Fifteen Questions at a Helical Interface: a Minibinder on a MobA-like NTP Transferase Domain

The most distinctive feature of this site is an arginine in a loop, a full positive charge beside a surface built largely from leucine, alanine, glycine and proline. A binder here has to satisfy that charge and cover the greasy ground around it. The target is the MobA-like NTP transferase domain-containing protein from Oscillospiraceae, and the sequence shown may be one domain of it.

Target sequence: MNLSLVVLAAGASRRFGAANKLLQPLAGKPLLCHTLDLVQGLPVAPKVAVCSAETIPLAKAAGFTVLLNPQPELGQSHSLRLGLAGCRQSDGCLFLTGDQPFLSAGTLQRLIAAWESDPGGIWGCEFEGRFSIPSIFPATVYEELLAQGGDVGGREVMRAHPELVHTISAPPQEHFDIDTQADLLAALQQ

The binder is a 65-residue minibinder that meets the target with helices 1 and 3.

Starting binder sequence: RKMNEYDYEVEANRLINAIQEGDPDAKGELRRLLEEVPYEDAKKSILLTIKEFLTEDEIKELFGN

Here is the predicted structure of the unmutated complex.
């Protein structure tokens, strides 16, 4: 079985102010690079990053196939579909964002193993009773994901197939997202 | 498998990379892709991607002046 990877790295930093949050240094490297470095040892191919113009150099330097989303205002669902279209020759697709700097390789390895045990399933991480990214969608739902149009496609597909939806648990600190300057400051102090 | 709007954007990204790597056929293929794309939103995205990655000289050559 083959698992592809999409990193969503084109998002607007609306709650972060004028700066692009993914470029901000955290512990000696750009925030996005924590995710890009994390996935280097995973058994996934191809590795695709959906980028803004500003994040392209980081993703290229990390050896990712890069797709530009030139209209980030269309939302993360557009980036998800663009990335998926770039790697749908796989049996499943692992989705990540670039704003979870404390996510661990161990959690990703457990998620991949869970998907391998039931590869027809939609697998994600459980946080506060909710399905969340990182997540794996099986190839059997790719065309549904791509057909949904401008809305959030992953949520709609899960609603249509609740019996396929599964989660693993992860340490709560791994779900910490950087969305604001205050989040970045808190991460720097931890 | 028929191409949706995202398939056109992916193919455009592939061809732009091929242009940058010196593939002599890629500009002609990109022109044909732009002529064939039936989705206005995808065409807009492709044109923006062309502007981001290609030089002014490459763009002029692509569009014939």
């Amino acid at each position: 079985m083959n698992l592809s990877l999409v990193v969503l790295a084109a998002g607007a930093s609306r709650r972060f102010g004028a700066a692009n949050k993914l470029l901000q240094p955290l512990a000696g490297k750009p925030l996005l690079c924590h995710t890009l470095d994390l996935v280097q040892g995973l058994p996934v191919a191809p590795k695709v990053a959906v980028c803004s113009a500003e994040t392209i150099p980081l993703a290229k330097a990390a050896g990712f196939t890069v797709l530009l989303n030139p209209q980030p205002e269309l939302g993360q669902s557009h980036s998800l579909r663009l990335g998926l279209a770039g790697c749908r020759q796989s049996d499943g697709c692992l989705f990540l964002t670039g704003d979870q700097p404390f996510l661990s390789a161990g959690t990703l390895q457990r998620l991949i193993a869970a998907w391998e045990s039931d590869p027809g399933g939609i697998w994600g991480c459980e946080f506060e009773g909710r399905f969340s990214i990182p997540s794996i969608f099986p190839a059997t739902v790719y065309e549904e994901l791509l057909a949904q149009g401008g809305d959030v496609g992953g949520r709609e597909v899960m609603r249509a197939h609740p019996e396929l939806v599964h989660t693993i648990s992860a340490p709560p600190q791994e779900h910490f997202d950087i969305d604001t300057q205050a989040d970045l400051l808190a991460a720097l102090q931890q | 498998r028929k191409m949706n709007e995202y398939d056109y954007e992916v193919e455009a990204n592939r061809l732009i990379n091929a242009i940058q790597e010196g593939d002599p056929d890629a500009k002609g293929e990109l022109r044909r892709l732009l002529e064939e794309v039936p989705y206005e939103d995808a065409k807009k995205s492709i044109l923006l991607t062309i502007k981001e990655f290609l030089t002014e000289d490459e763009i002029k050559e692509l569009f014939g002046n």

The arginine is target R88. In the starting model, binder D7 forms a salt bridge with it, while binder R1 pairs with target E143. Further along helix 1, binder Y6 lies against target H78, R81 and L82, V10 against A85 and G86, and N13 against L67. Helix 3 covers the other side: binder L48 sits on target P70 and Q71, T49 on L68, E52 on A53 and L68, and F53 on I56 and L68.

Every structure and every outcome below is computed by a structure prediction model, and no experiment has confirmed any of them. In each round, mutations are made to the parent sequence, meaning the best design so far. Try to answer each question before reading on.

Round 1. True or false: the T49V variant would outperform the parent sequence in binding the target?

Prediction: True, it would outperform it, and T49V joins the parent sequence. Binder T49 touches target L68; V49 touches both L68 and P70, although binder K44 loses its contact with Q71. Valine is close to threonine in size but has a methyl where threonine has a hydroxyl, which probably suits a leucine and a proline better.

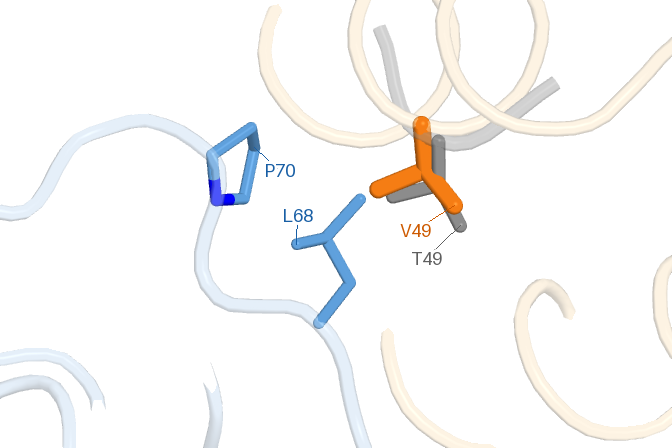
Close-up of T49V with target residues L68 and P70; the old side chain is gray, the new one orange and the target's residues blue. Throughout, dashed lines are the polar contacts of just the one model drawn; some don't hold up in repeat predictions, and the text doesn't count them.

Round 2. Would the D7L + V10L + E52R variant hurt the binder's grip on the target?

Prediction: Yes, it would weaken binding, so the parent sequence stays. Binder L7 still lies against target R88, but the salt bridge made by D7 is gone. L10 keeps the contacts of V10 and adds L82. On helix 3, E52 loses A53 and L68, and R52 comes only marginally near P70 and P72. The whole pose shifts, bringing binder M3 against A85, R88 and L146. Losing the charge pair with R88 is a likely cost, but three mutations move together and none can be singled out.

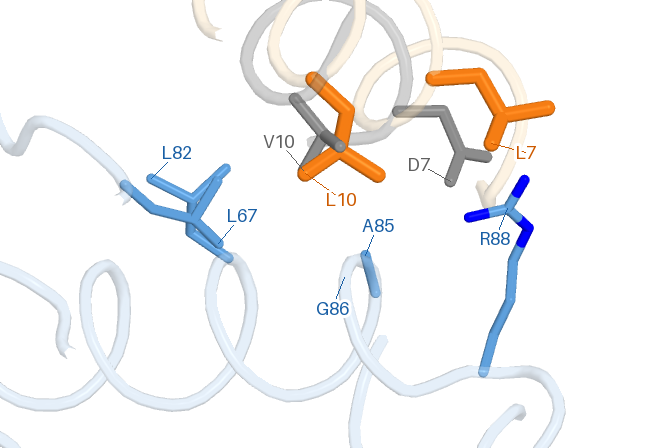
Close-up of V10L and D7L with target residues L67, L82, A85, G86 and R88.

Round 3. Tell me whether E5K + E21D + F53L leaves the binder binding the target better or worse than the parent sequence.

Prediction: Better, by a large margin, and all three mutations carry forward. The contacts do not account for the size of the gain. Binder positions 5 and 21 have no steady target contact before or after, and L53 touches the same two residues as F53, target I56 and L68. Leucine evidently can fill that spot with less bulk, but the credit cannot be divided among the three.

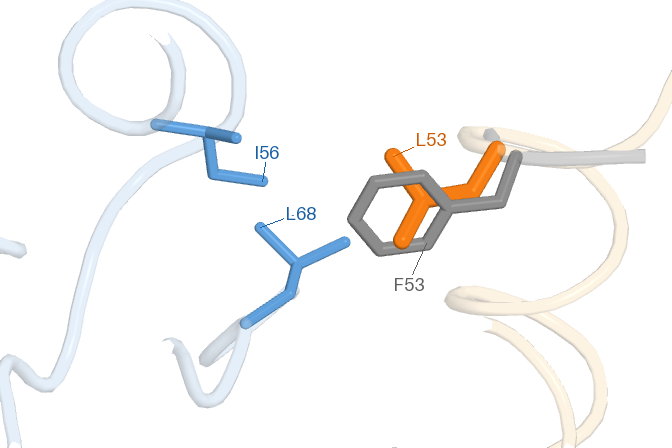
Close-up of F53L with target residues I56 and L68.

Round 4. True or false: the R1Y + N17L variant would outperform the parent sequence?

Prediction: False, it would fall far short, and the parent sequence is kept. Binder R1 sits near the like charge of target R88 but also holds a salt bridge with E143; Y1 has no steady contact at all. N17, which only grazes K60 and V66, becomes a leucine lying against T65, L67 and G86. The pose shifts as well: binder D7 trades its salt bridge with R88 for one with R81, and V10 leaves L67. Tyrosine cannot replace arginine's charge, which may be part of the loss, though N17L could matter as much.

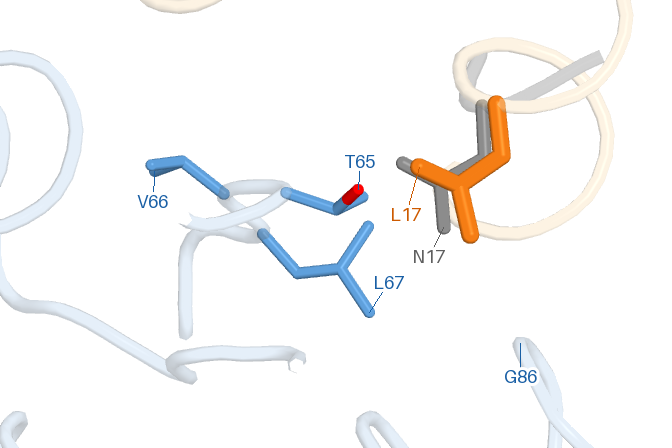
Close-up of N17L, with the old binder laid onto the new pose and target residues T65, V66, L67 and G86.

Round 5. Would the D7W + V10M variant hurt the binder's grip on the target?

Prediction: Yes, it would weaken binding, and the parent sequence stands. Binder W7 gives up the salt bridge with target R88 and has only a glancing contact with A85. M10 touches the same residues as V10: L67, A85 and G86. Two hydrogen bonds appear, from binder E9 to H78 and from N17 to the backbone of V66, yet they do not rescue the variant. Tryptophan has no charge to offer the arginine, a plausible reason for the drop, with V10M as a possible contributor.

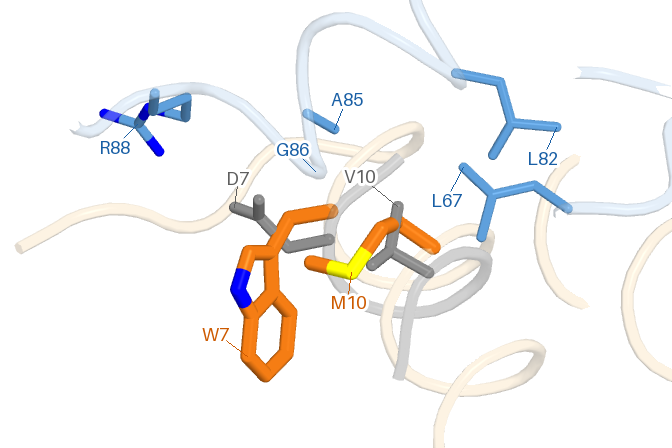
Close-up of V10M and D7W with target residues L67, L82, A85, G86 and R88.

Round 6. Tell me whether E9D + V10F + L53F leaves the binder better or worse at binding the target.

Prediction: Worse, so nothing is carried forward. The contact lists hardly change. Binder F10 meets target L67, A85 and G86 just as V10 does, and F53 meets I56 and L68 just as L53 does. D9, with a shorter side chain than E9, no longer comes near H78 and only brushes L82. Added bulk at positions 10 and 53 may fit less comfortably, but the contacts themselves do not show it.

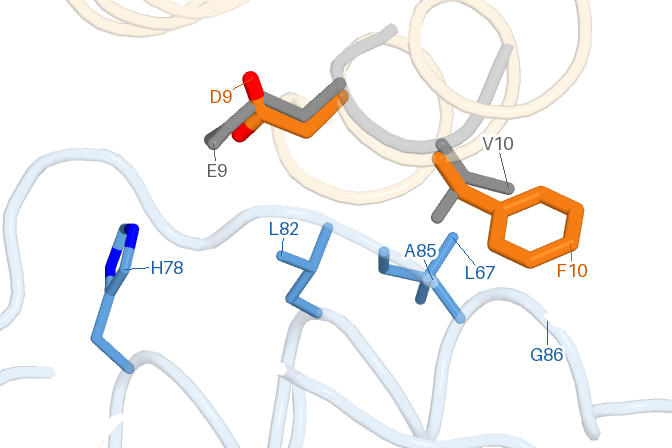
Close-up of V10F and E9D with target residues L67, H78, L82, A85 and G86.

Round 7. True or false: R1K + D7A + L48I would outperform the parent sequence?

Prediction: False, it would do far worse, and the parent sequence remains. Binder K1 keeps a positive charge but loses the salt bridge with target E143 and makes no steady contact. A7 drops the salt bridge with R88 and only grazes A85. I48 still covers P70 but no longer reaches Q71. With both salt bridges gone, the two charged target residues are left without partners, a likely part of the large loss; the share due to L48I is unknown.

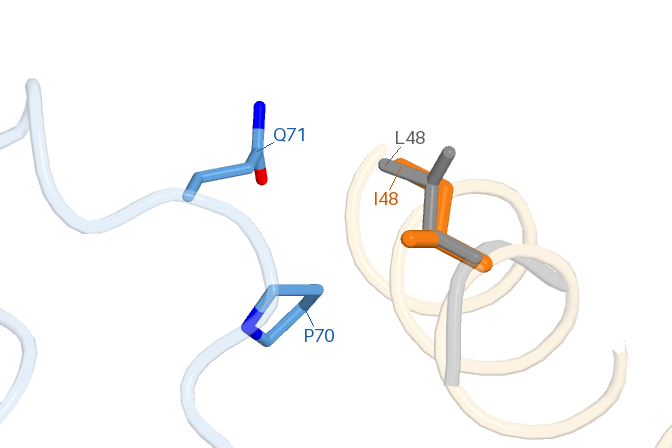
Close-up of L48I with target residues P70 and Q71.

Round 8. Would the V10A + A12G variant hurt the binder's grip on the target?

Prediction: No, it would improve it, and both mutations enter the parent sequence. On paper this looks like a loss: binder A10 touches only target A85, where V10 also reached L67 and G86, and position 12 has no steady contact either way. Elsewhere, binder E9 gains a hydrogen bond to H78 and N17 gains one to the backbone of V66. The same two bonds appeared in round 5 without a predicted gain, so they cannot be the whole story. A smaller side chain may simply suit the tight ground near A85, but A12G shares any credit.

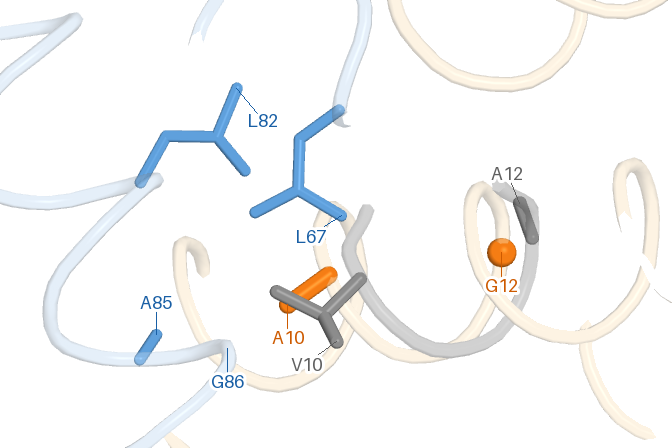
Close-up of V10A and A12G with target residues L67, L82, A85 and G86.

Round 9. Tell me whether Y6W + Y39V + V49F leaves the binder better or worse than the parent sequence.

Prediction: Worse, by a large margin, and the parent sequence is unchanged. In the parent, binder Y6 lies against target H78, R81 and L146, and V49 against L68 and P70, while Y39 has no steady contact. For the variant, the model cannot settle on a trustworthy binding arrangement, so there are no new contacts to read. Tryptophan and phenylalanine are both larger than the residues they replace, and crowding is a reasonable suspicion, no more.

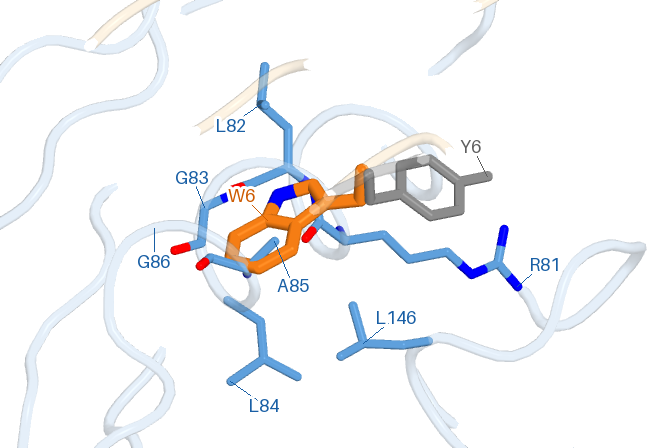
Close-up of Y6W, laid onto the earlier design's pose, with target residues R81, L82, G83, L84, A85, G86 and L146.

Round 10. True or false: the Y6K + K44R + E52G variant would outperform the parent sequence?

Prediction: False, it would fall far behind, and the parent sequence stays. Again no reliable placement emerges. What is at stake is clear from the parent: binder Y6 on target H78, R81 and L146, E52 on A53 and L68, and K44 only just reaching Q71. Y6K puts a positive charge where target R81 already has one, a probable source of repulsion, while E52G removes a side chain altogether.

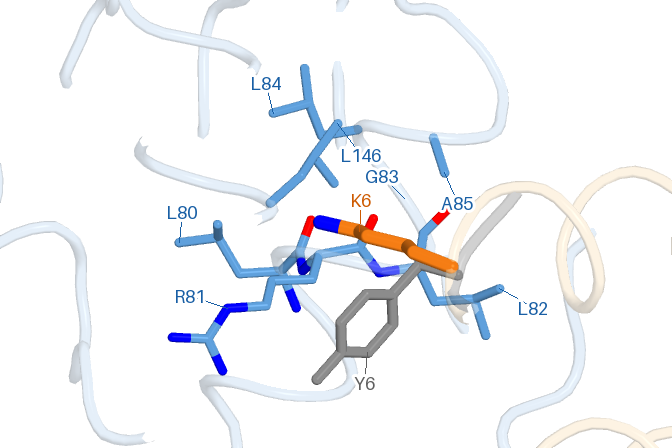
Close-up of Y6K, laid onto the earlier design's pose, with target residues L80, R81, L82, G83, L84, A85 and L146.

Round 11. Would the D7V + V49A variant hurt the binder's grip?

Prediction: Yes, it would weaken binding, and the parent sequence holds. Binder V7 still rests on target R88 but cannot form the salt bridge. A49 keeps L68 and loses P70, as expected of a smaller side chain. New contacts do arise: binder N4 packs against L146 and hydrogen-bonds to its backbone, and E9 meets L82. They do not make up the difference, and the two mutations cannot be separated.

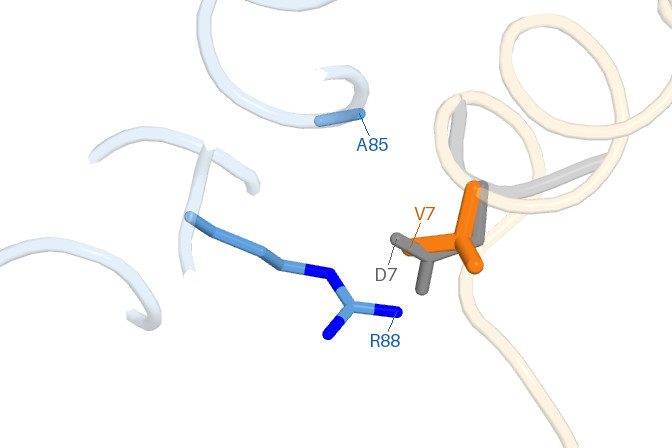
Close-up of D7V with target residues A85 and R88.

Round 12. Tell me whether Y39E + E52Q leaves the binder binding the target better or worse.

Prediction: Neither; binding looks about equal, and the parent sequence is retained. Binder position 39 has no steady contact in either version. Q52 gives up target A53, keeps L68, and gains P70, including a hydrogen bond to its backbone. Glutamine is nearly the same size as glutamate but uncharged, so the negative charge at 52 may not be essential.

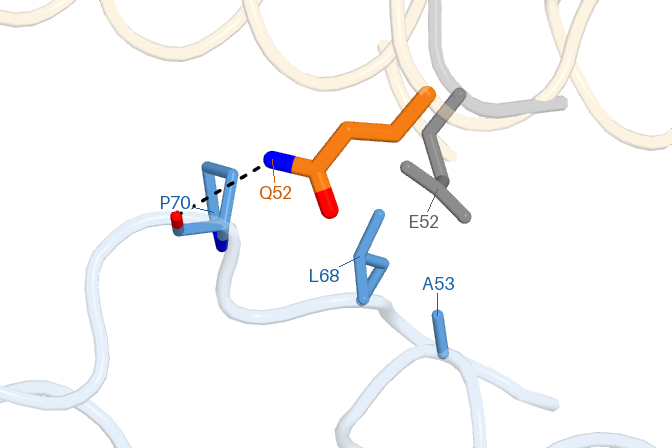
Close-up of E52Q with target residues A53, L68 and P70.

Round 13. True or false: D7E, on its own, would outperform the parent sequence?

Prediction: False, the two would roughly tie, and the parent sequence is kept. Binder E7 holds the salt bridge with target R88 and also lies against R88 and A85. Glutamate carries the same charge on a slightly longer side chain, which probably explains why so little changes.

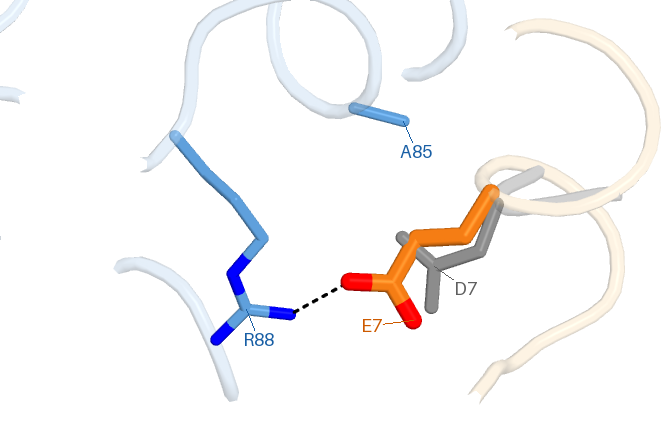
Close-up of D7E with target residues A85 and R88.

Round 14. Would the Y6R + S45D variant hurt the binder's grip on the target?

Prediction: Yes, it would weaken binding severely, and the parent sequence stays. The model finds no dependable pose. In the parent, binder Y6 covers target H78, R81 and L146, and S45 lightly touches P70 and Q71. Arginine at position 6 would bring a like charge towards R81, a likely problem, though S45D may add to it.

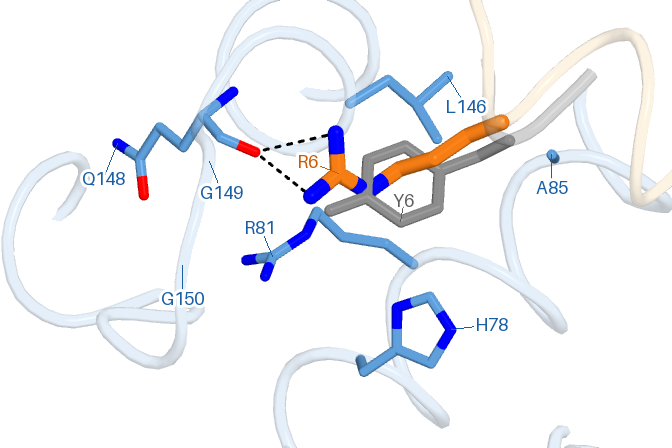
Close-up of Y6R with target residues H78, R81, A85, L146, Q148, G149 and G150.

Round 15. Tell me whether Q20W + L48H + V49Y leaves the binder better or worse than the parent sequence.

Prediction: Worse, and by a wide margin. Binder W20 lies against target I56 and K60, replacing the hydrogen bond from Q20 to K60. H48 keeps P70 but loses Q71. Y49 still touches L68 and P70, and E52 loses A53. Histidine is more polar than leucine, so it may suit the proline surface less well, but the contacts do not say which mutation costs most.

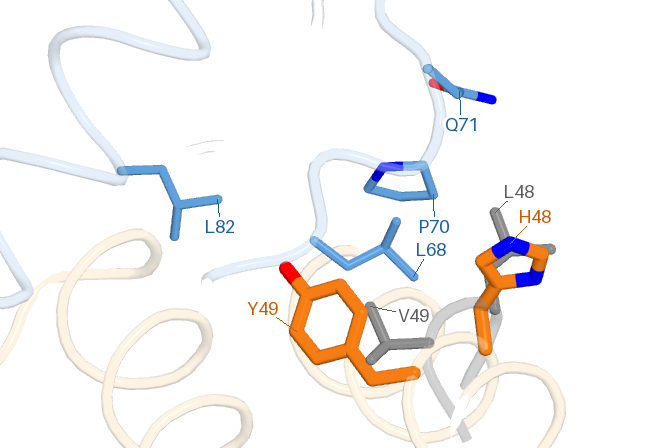
Close-up of V49Y and L48H with target residues L68, P70, Q71 and L82.

The best design overall is therefore the parent sequence as it stood after round 8, carrying E5K, V10A, A12G, E21D, T49V and F53L. It is predicted to bind far better than the starting design.

Final binder sequence: RKMNKYDYEAEGNRLINAIQDGDPDAKGELRRLLEEVPYEDAKKSILLVIKELLTEDEIKELFGN

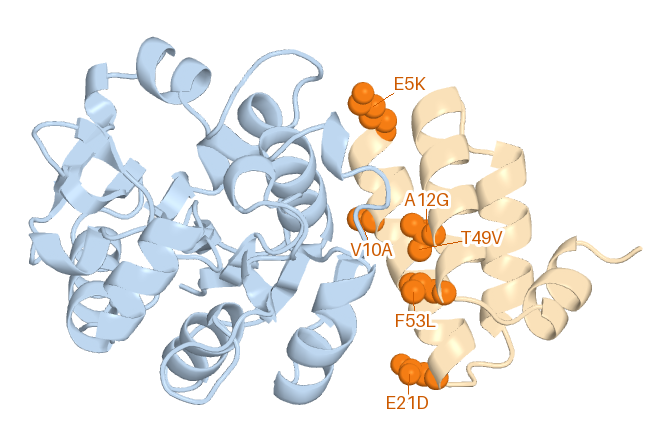
The whole final complex, target pale blue and binder pale orange, with the side chains that differ from the start as orange spheres.

What does this target want from a binder? At position 7, facing target R88, the predictions favor an acid. Aspartate and glutamate come out about equal, while leucine, tryptophan, alanine and valine all appear in weakened variants, always with other mutations. At position 6, tyrosine against H78, R81 and L146 is the choice to keep: tryptophan, lysine and arginine each feature in a variant with a large predicted loss and no reliable pose, again in company. At position 1, arginine pairs with E143, and neither tyrosine nor lysine kept that contact.

At position 10, near A85, small looks best: alanine came with a gain, and leucine, methionine and phenylalanine with losses, though never alone. On helix 3, valine at 49 is the clearest lesson, since T49V was tested by itself; alanine, phenylalanine and tyrosine there all belong to losing sets. Leucine is favored at 48, over P70 and Q71, and at 53, over I56 and L68, with less certainty because those mutations were grouped. Position 52 tolerates glutamine, while arginine and glycine appear in poorer variants.

In short, the predictions favor matching the charges of R88 and E143, covering L68 and P70 with compact greasy side chains, and avoiding both extra positive charge near R81 and extra bulk near A85.